# A nanobody against the toxin HigB-2

The surface of HigB-2 from Desulfovibrio sp. covered by this nanobody brought together both ends of the toxin's chain. It comprised the start of a helix near the N-terminus, two helices near the C-terminus, and the loops beside them.

Target sequence: MRFFKLRNFERFAIKEGIPDETLKDVVAQMEAGQINANLGGLVYKQRLARPGEGKSGGYRVLLFYRQGERVFFAFGFAKASMANISQKDLTILKEQAKVLMQQPEESLGIMLKNGIIIEI

Starting nanobody: EVQLQASGGGLVQAGGSLRLSCAASRSISSFVLMGWYRQAPGKQRELVASILTFGTAFYPDSVKGRFAISRDNAENTVYLQMNSLKPEDTAVYYCNTLVNGGREFWGQGTQVTVSS

Predicted complex (target, then binder):
């Protein structure tokens, strides 16, 4: 199982102090069948809680996930973001997920070296 | 085969602006990742901007806020807008692309010289 962050998600995670281990725990829960929202096209929305933030704290993360293979953390928002994802935005996310999931190992290596994605 | 042609370099005063163009021999809508790199004499080639085909861009701290990458699918061209140029931005600038299947292609460089 390989774990990636898109560069924009990495900025969010650093800003919010979210460690990589917390992200891996979200995926471990998904591998065990705990799916919060399956938006289709390998796009998922999952809850992310941090120890010590209290019960009202938390985030939502959008990620691209194929069981047993790959995950790309794409976007994160604070719990208070209540807006539904528009159909236009979801279409864009599904296209992104398709492109990224189709990349052979050579392409992933180039993207990692470039810095547009980060491996955990 | 993809051919890339970088242009738009030149001599400019510090604080000035230039726009570089990278024209592709085929549709850039099929490219996965497009990027601009630069190399100054005696230094390693370094990334200055990249963009995924669906819009996520990356900039290193040395140029963030000053440089902007964009694409024009109709013209098969990728641009680098460079503002607030500094003498340390002096380098040969190269564009490149990653196509599906893991193949990279590079353009010839264009010289940018920023005078103090």

Residues are numbered sequentially along each chain, without an antibody numbering scheme. All structures and outcomes were computed, and none was measured experimentally. Each variant carried one edit to the nanobody and was compared with the baseline, the best design up to that point.

## CDR2 and the two ends of the target

The Ala57Thr variant was compared with the starting design, and its predicted binding was better. In CDR2, Ala57 had only grazed target Arg11 and Ile116. Thr57 hydrogen-bonded to Arg11 through its own backbone, while the neighbouring Thr56 gained contact with target Arg7 and Ile116. Threonine may therefore have helped by settling the local backbone. This variant became the baseline.

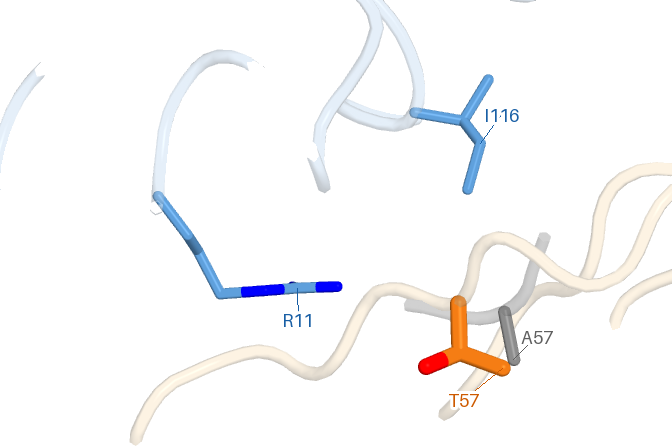
Ala57Thr near target Arg11 and Ile116, with the old side chain gray, the new one orange and target residues blue. Here and below, any dashes link polar atoms that lie close in one sampled model; the text counts only contacts that most of the models share.

With Ser50Arg in place, predicted binding fell sharply. Ser50, in CDR2, had hydrogen-bonded to target Asn114, whereas the variant could not be placed reliably on the target. A long, charged side chain probably could not reproduce the small hydroxyl's close fit.

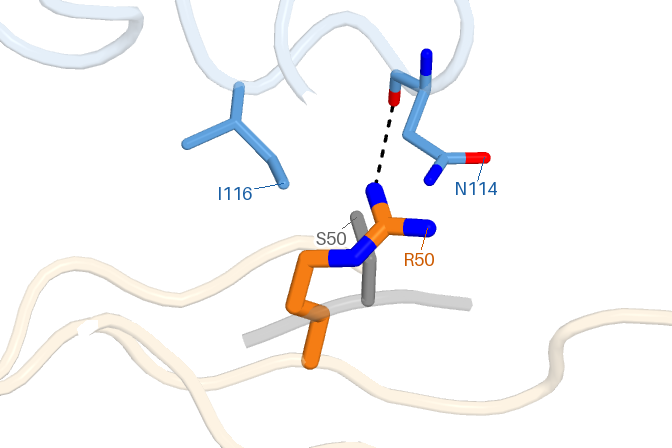
Ser50Arg beside target Asn114 and Ile116.

After Thr56Asn, the expected affinity was about the same. Like threonine, asparagine touched and hydrogen-bonded to target Asn8. It gave up contact with target Arg7 and Ile116, while framework Tyr37 gained a hydrogen bond to target Asn114. The two small polar residues seemed interchangeable, and the baseline kept Thr56.

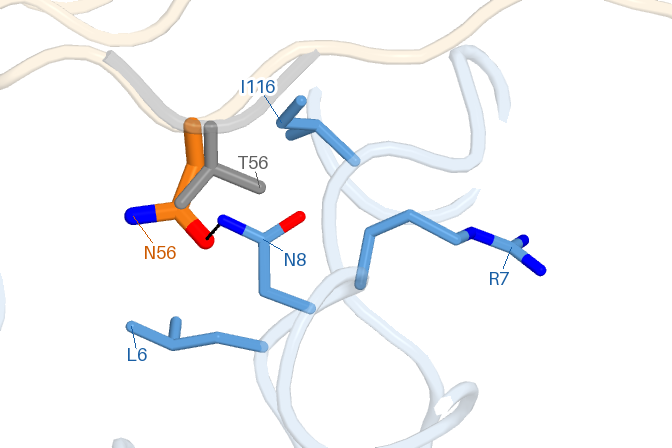
Thr56Asn beside target Leu6, Arg7, Asn8 and Ile116.

## The C-terminal helices and the loop beyond

The Leu33Ser edit greatly weakened predicted binding. In CDR1, Leu33 had rested against target Asn114 and Ile116, but serine scarcely reached Ile116. The binder's Leu47 and Ser50 also lost their hold on Asn114, and new hydrogen bonds from Tyr37 and Thr56 did not compensate. Leucine's nonpolar bulk appeared to support this whole patch.

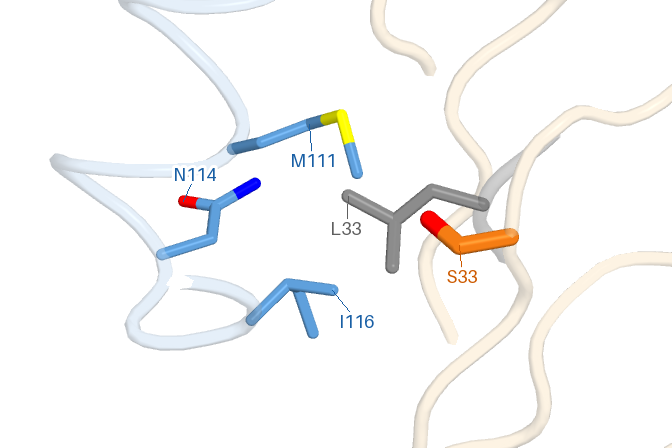
Leu33Ser beside target Met111, Asn114 and Ile116.

Set against the baseline, the Asn100Ile variant was predicted to bind far worse. Asn100, in CDR3, had hydrogen-bonded to target Gln102 and Gln103. Isoleucine, whose side chain cannot form such bonds, leaned on target Val99 instead, and the backbone bond from binder Gly102 to target Ser107 disappeared. The amide had probably helped to position the loop.

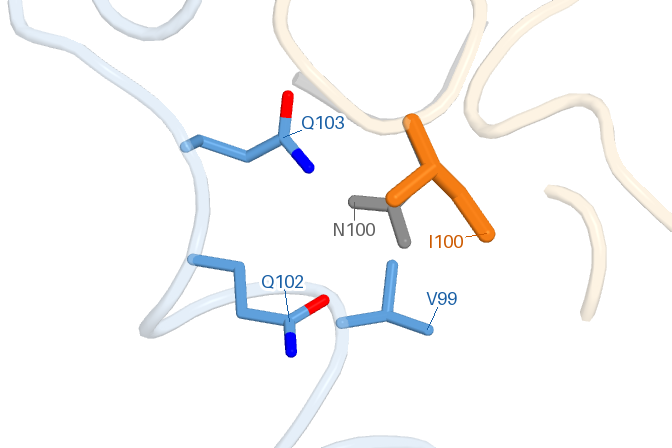
Asn100Ile near target Val99, Gln102 and Gln103.

With Ser50Ala in place, modelled binding dropped steeply, and no dependable arrangement of the complex emerged. Alanine removed only the hydroxyl that had bonded to target Asn114. Crowding alone thus could not explain both results at this position, which suggested that the hydrogen bond itself mattered.

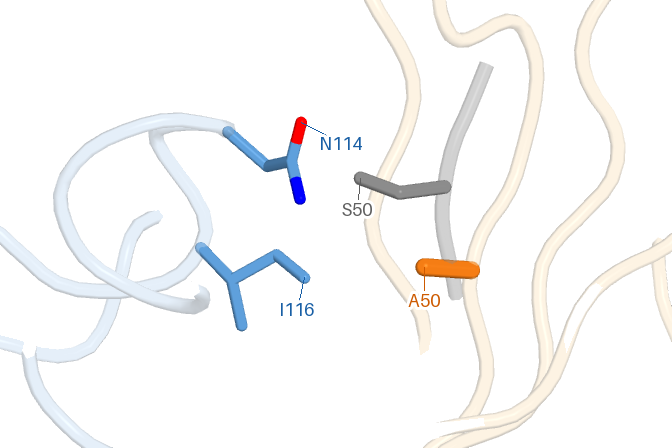
Ser50Ala beside target Asn114 and Ile116.

After Leu98Thr, the predicted affinity was much lower. In CDR3, Leu98 had lain across Ser107, Ile110 and Met111 on one face of a target helix. The shorter, more polar threonine only brushed the first two, and binder Thr57 lost its bond to target Arg11. Although binder Leu33 gained contact with Met111, this helix face seemed to need leucine's reach.

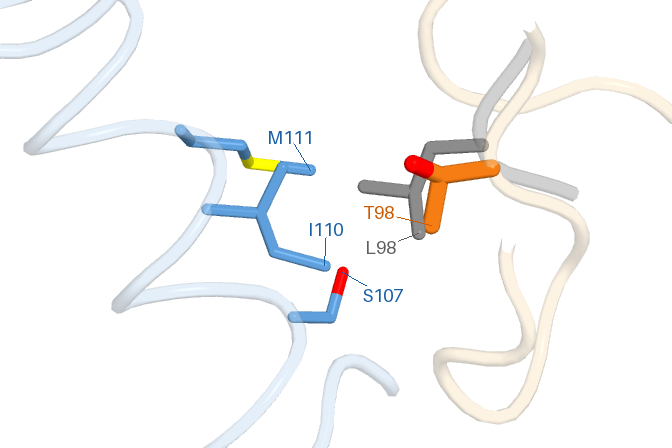
Leu98Thr against target Ser107, Ile110 and Met111.

The Phe58Tyr edit hurt predicted binding. In CDR2, Phe58 had touched target Arg7, Asn114, Gly115 and Ile116, and tyrosine kept all but Asn114. The contacts changed too little to give a clear explanation, though the added hydroxyl found no hydrogen-bond partner on the target.

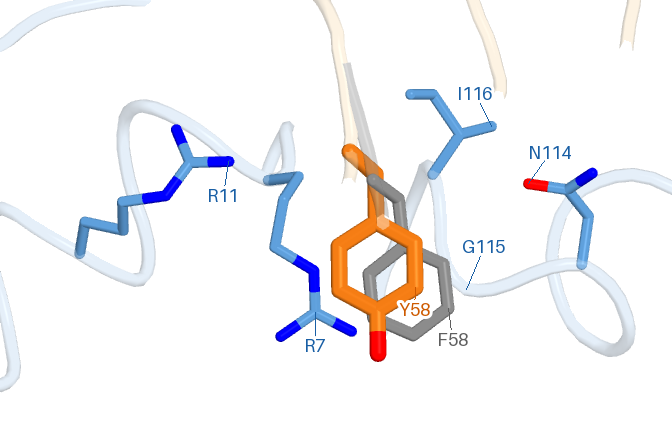
Phe58Tyr among target Arg7, Arg11, Asn114, Gly115 and Ile116.

The Leu33Arg variant was judged far worse than the baseline in predicted binding. Leucine's contacts with target Asn114 and Ile116 gave way to a complex with no trustworthy orientation. Arginine offered the bulk that serine had lacked, but its length and charge probably suited this largely nonpolar patch poorly.

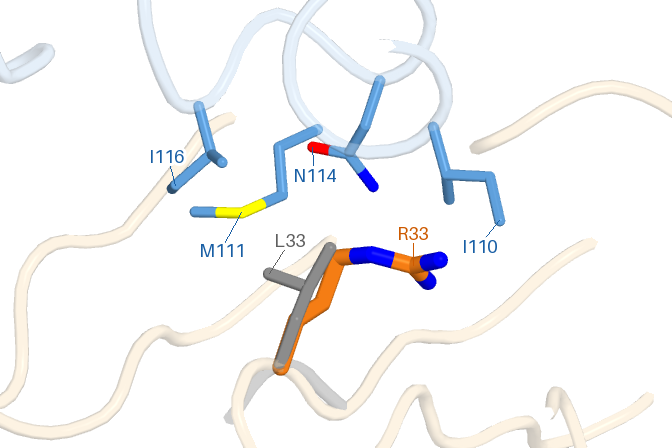
Leu33Arg, laid onto the earlier design's pose, near target Ile110, Met111, Asn114 and Ile116.

## The N-terminal helix and the patches across from it

With Thr56Asp in place, predicted binding rose. Aspartate kept threonine's hydrogen bond to target Asn8 and added bonds to the backbone of target Arg7 and Asn8. Backbone NH groups at the start of a helix lack their usual partners, so a carboxylate can cap them. This could explain why aspartate helped where the similarly shaped but neutral asparagine had not. Binder Leu33 also gained contact with target Met111, while Phe58 lost contact with target Asn114. Asp56 joined Thr57 in the baseline.

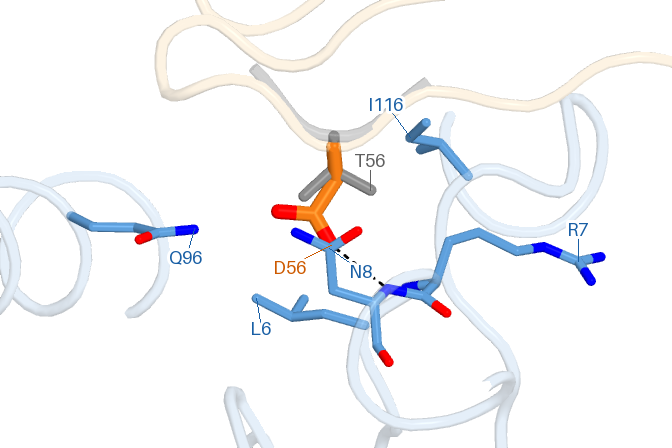
Thr56Asp near target Leu6, Arg7, Asn8 and Ile116.

After Glu104Leu, the computed affinity was far lower. In CDR3, Glu104 had rested on target Ile110, but leucine made no lasting contact with the target. A nonpolar residue might have seemed the natural partner for isoleucine, and this lost contact did not readily explain so large a decline.

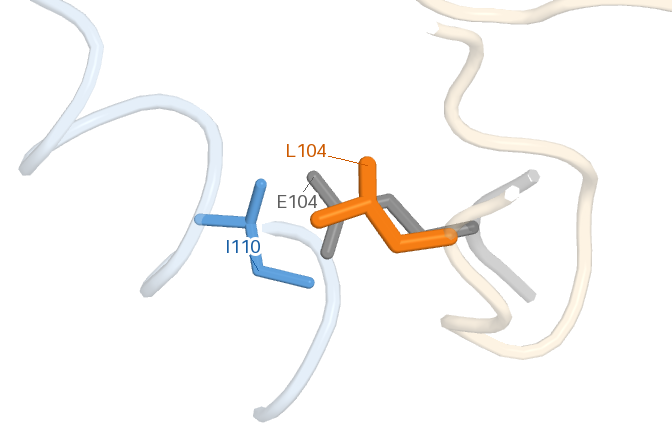
Glu104Leu near target Ile110.

The Gly102Met edit weakened predicted binding. The backbone of Gly102, in CDR3, had hydrogen-bonded to target Ser107, which methionine only skimmed. Glycine permits close approaches and unusual backbone angles, and adding a side chain may have prevented either.

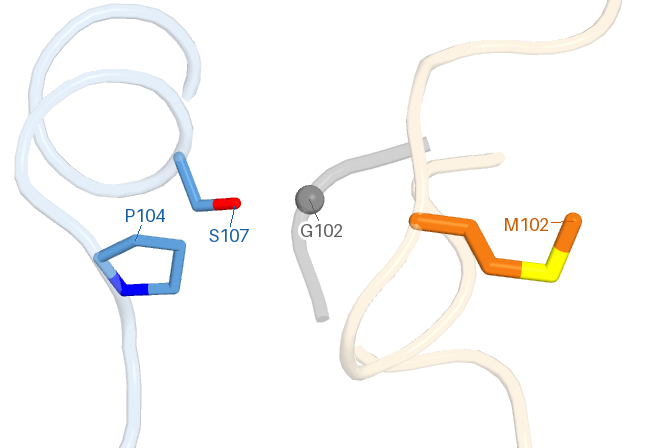
Gly102Met near target Pro104 and Ser107.

Measured against the baseline's prediction, the Leu33Lys variant was expected to bind far worse. Leucine had by then been touching target Met111, Asn114 and Ile116, whereas lysine left the binder's placement uncertain. Together with serine and arginine, this suggested that the site favored a sizeable nonpolar side chain.

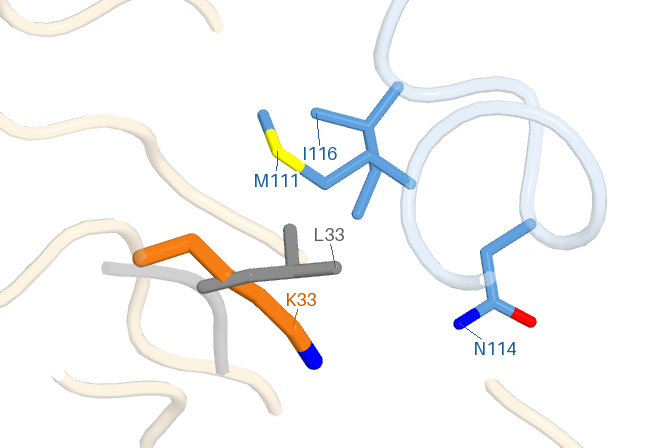
Leu33Lys beside target Met111, Asn114 and Ile116.

With Asp56Met in place, predicted binding fell a long way. Methionine lay against target Leu6, Asn8 and Ile116 but made none of aspartate's hydrogen bonds, and binder Val32 and Leu98 lost contact with target Met111. Nonpolar contact was apparently a poor substitute for polar bonding at the start of this helix.

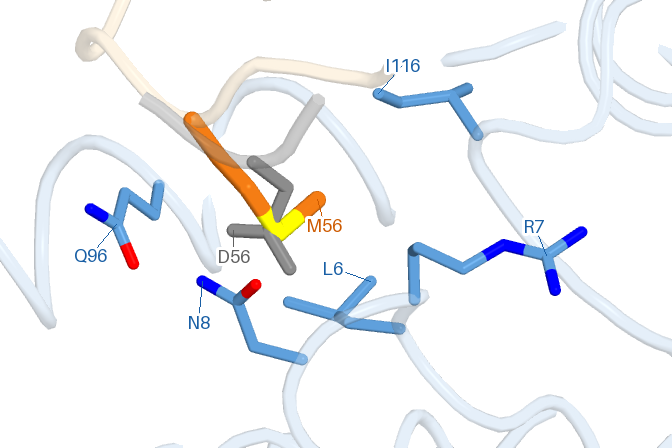
Asp56Met near target Leu6, Arg7, Asn8 and Ile116.

After Phe58Glu, the modelled affinity was lower. Glutamate formed salt bridges with target Arg7 and Arg11 and still touched target Ile116, but lost the ring's contact with target Gly115. Exposed salt bridges often contribute little because water competes for the charges. Since tyrosine had also fared worse, the site seemed to prefer a wholly nonpolar ring.

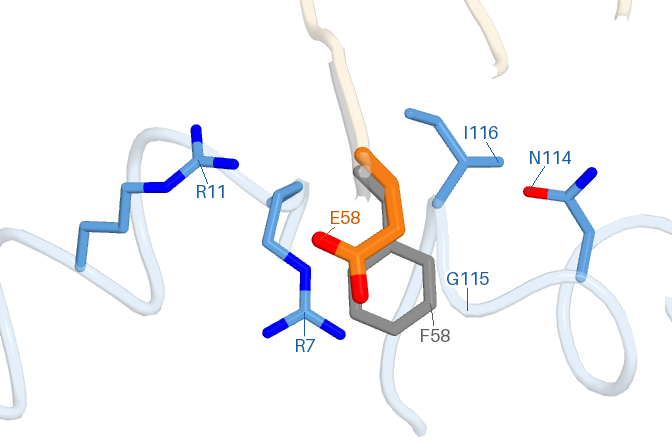
Phe58Glu among target Arg7, Arg11, Gly115 and Ile116.

## The loop tips along the C-terminal helices

The Gly101Asp edit severely hurt predicted binding. In CDR3, Gly101 had made only glancing contact with target Gln103, Pro104 and Ser107, and aspartate grazed Pro104 alone. Its neighbours were also affected: Asn100 lost its hydrogen bond to target Gln103, and Gly102 lost its bond to target Ser107. Gly101 probably mattered through the loop shape it allowed.

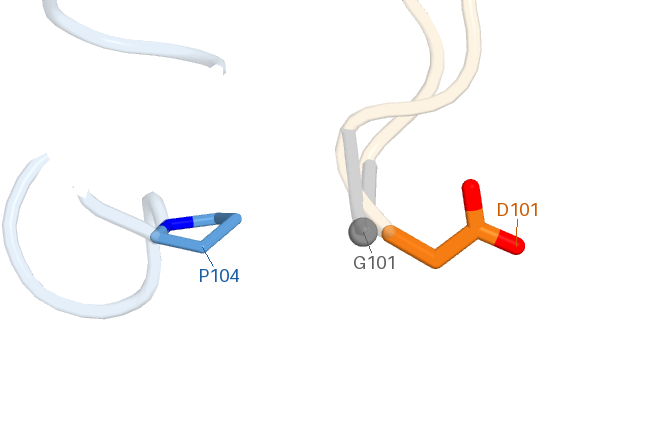
Gly101Asp near target Pro104.

The Gly102Lys variant was compared with the baseline, and its predicted binding was worse. Like methionine, lysine replaced the backbone hydrogen bond to target Ser107 with a faint contact. Matching results for a charged and a nonpolar residue pointed to the loss of glycine as the likely cause.

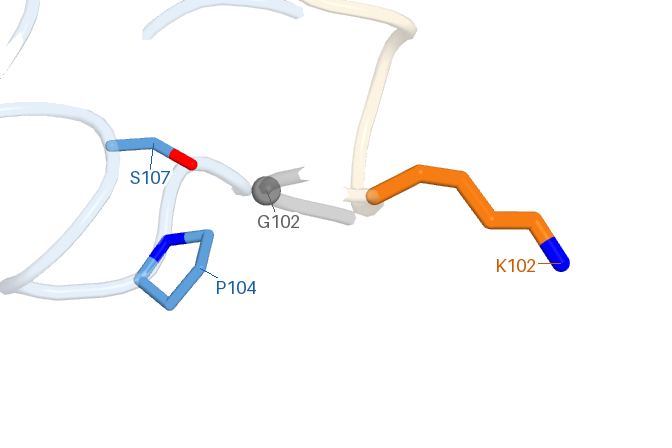
Gly102Lys near target Pro104 and Ser107.

With Phe54Thr in place, predicted binding rose. In CDR2, Phe54 had lain along target Glu95, Gln96 and Val99. Threonine kept Gln96 and reached target Leu6, while binder Val32 lost contact with target Met111. The smaller residue may have let CDR2 sit more comfortably against the N-terminal segment, although the contacts did not establish this. Thr54 was carried into the baseline.

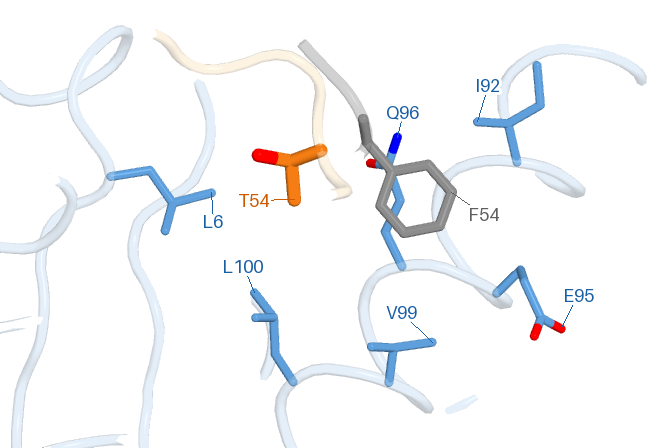
Phe54Thr near target Leu6, Glu95, Gln96 and Val99.

After Gly102Tyr, the expected affinity was much lower. Tyrosine only brushed target Glu106 and Ser107, the backbone hydrogen bond was again absent, and binder Leu98 lost contact with target Met111. The bulky ring probably disturbed CDR3 more than the flexible methionine or lysine had.

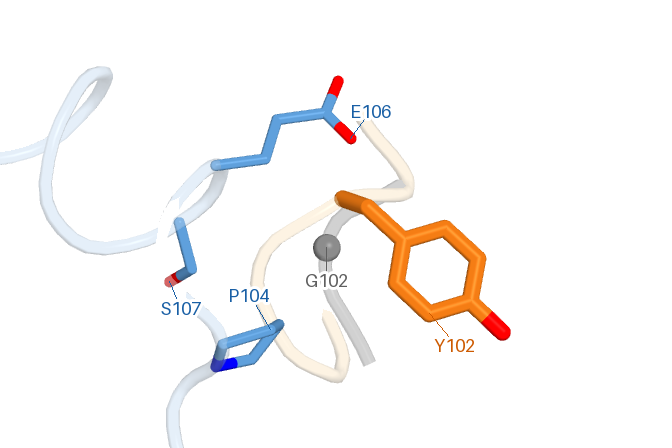
Gly102Tyr near target Pro104, Glu106 and Ser107.

## The assembled interface

The best design was Phe54Thr + Thr56Asp + Ala57Thr, with every retained edit in CDR2. It was predicted to bind far better than the starting nanobody, and its interface was modelled with confidence. The bond from Thr57 to target Arg11 was not among its steady contacts, leaving the reason for that edit's benefit uncertain.

Final nanobody: EVQLQASGGGLVQAGGSLRLSCAASRSISSFVLMGWYRQAPGKQRELVASILTTGDTFYPDSVKGRFAISRDNAENTVYLQMNSLKPEDTAVYYCNTLVNGGREFWGQGTQVTVSS

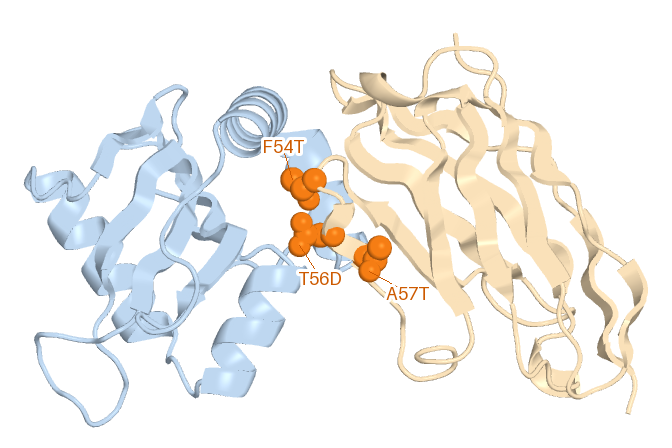
The whole final complex, with the target pale blue, the binder pale orange and side chains that differ from the start as orange spheres.

## What the target asked of a binder

At the target's N-terminal helix, the predictions favored a short, acidic side chain at binder position 56, bonded to the backbone of target Arg7 and Asn8. Neutral polar residues did less well there, and methionine did much worse. Nearby, threonine was preferred to phenylalanine at position 54 and to alanine at 57.

Around target Ile110, Met111, Asn114 and Ile116, they favored nonpolar residues at binder Leu33, Phe58 and Leu98, together with the small hydroxyl of Ser50 for bonding to Asn114. In CDR3, they favored the amide of Asn100 facing target Gln103, glycines at 101 and 102 to permit the backbone bond to target Ser107, and glutamate over leucine at 104.

The edits to avoid, by these predictions, were those that shortened the leucines, put positive charge at 33 or 50, removed the Ser50 hydroxyl, or added side chains to the two CDR3 glycines. New contacts alone were no guide: neither nonpolar contacts gained at the cost of hydrogen bonds nor salt bridges gained at the cost of the Phe58 ring improved predicted binding.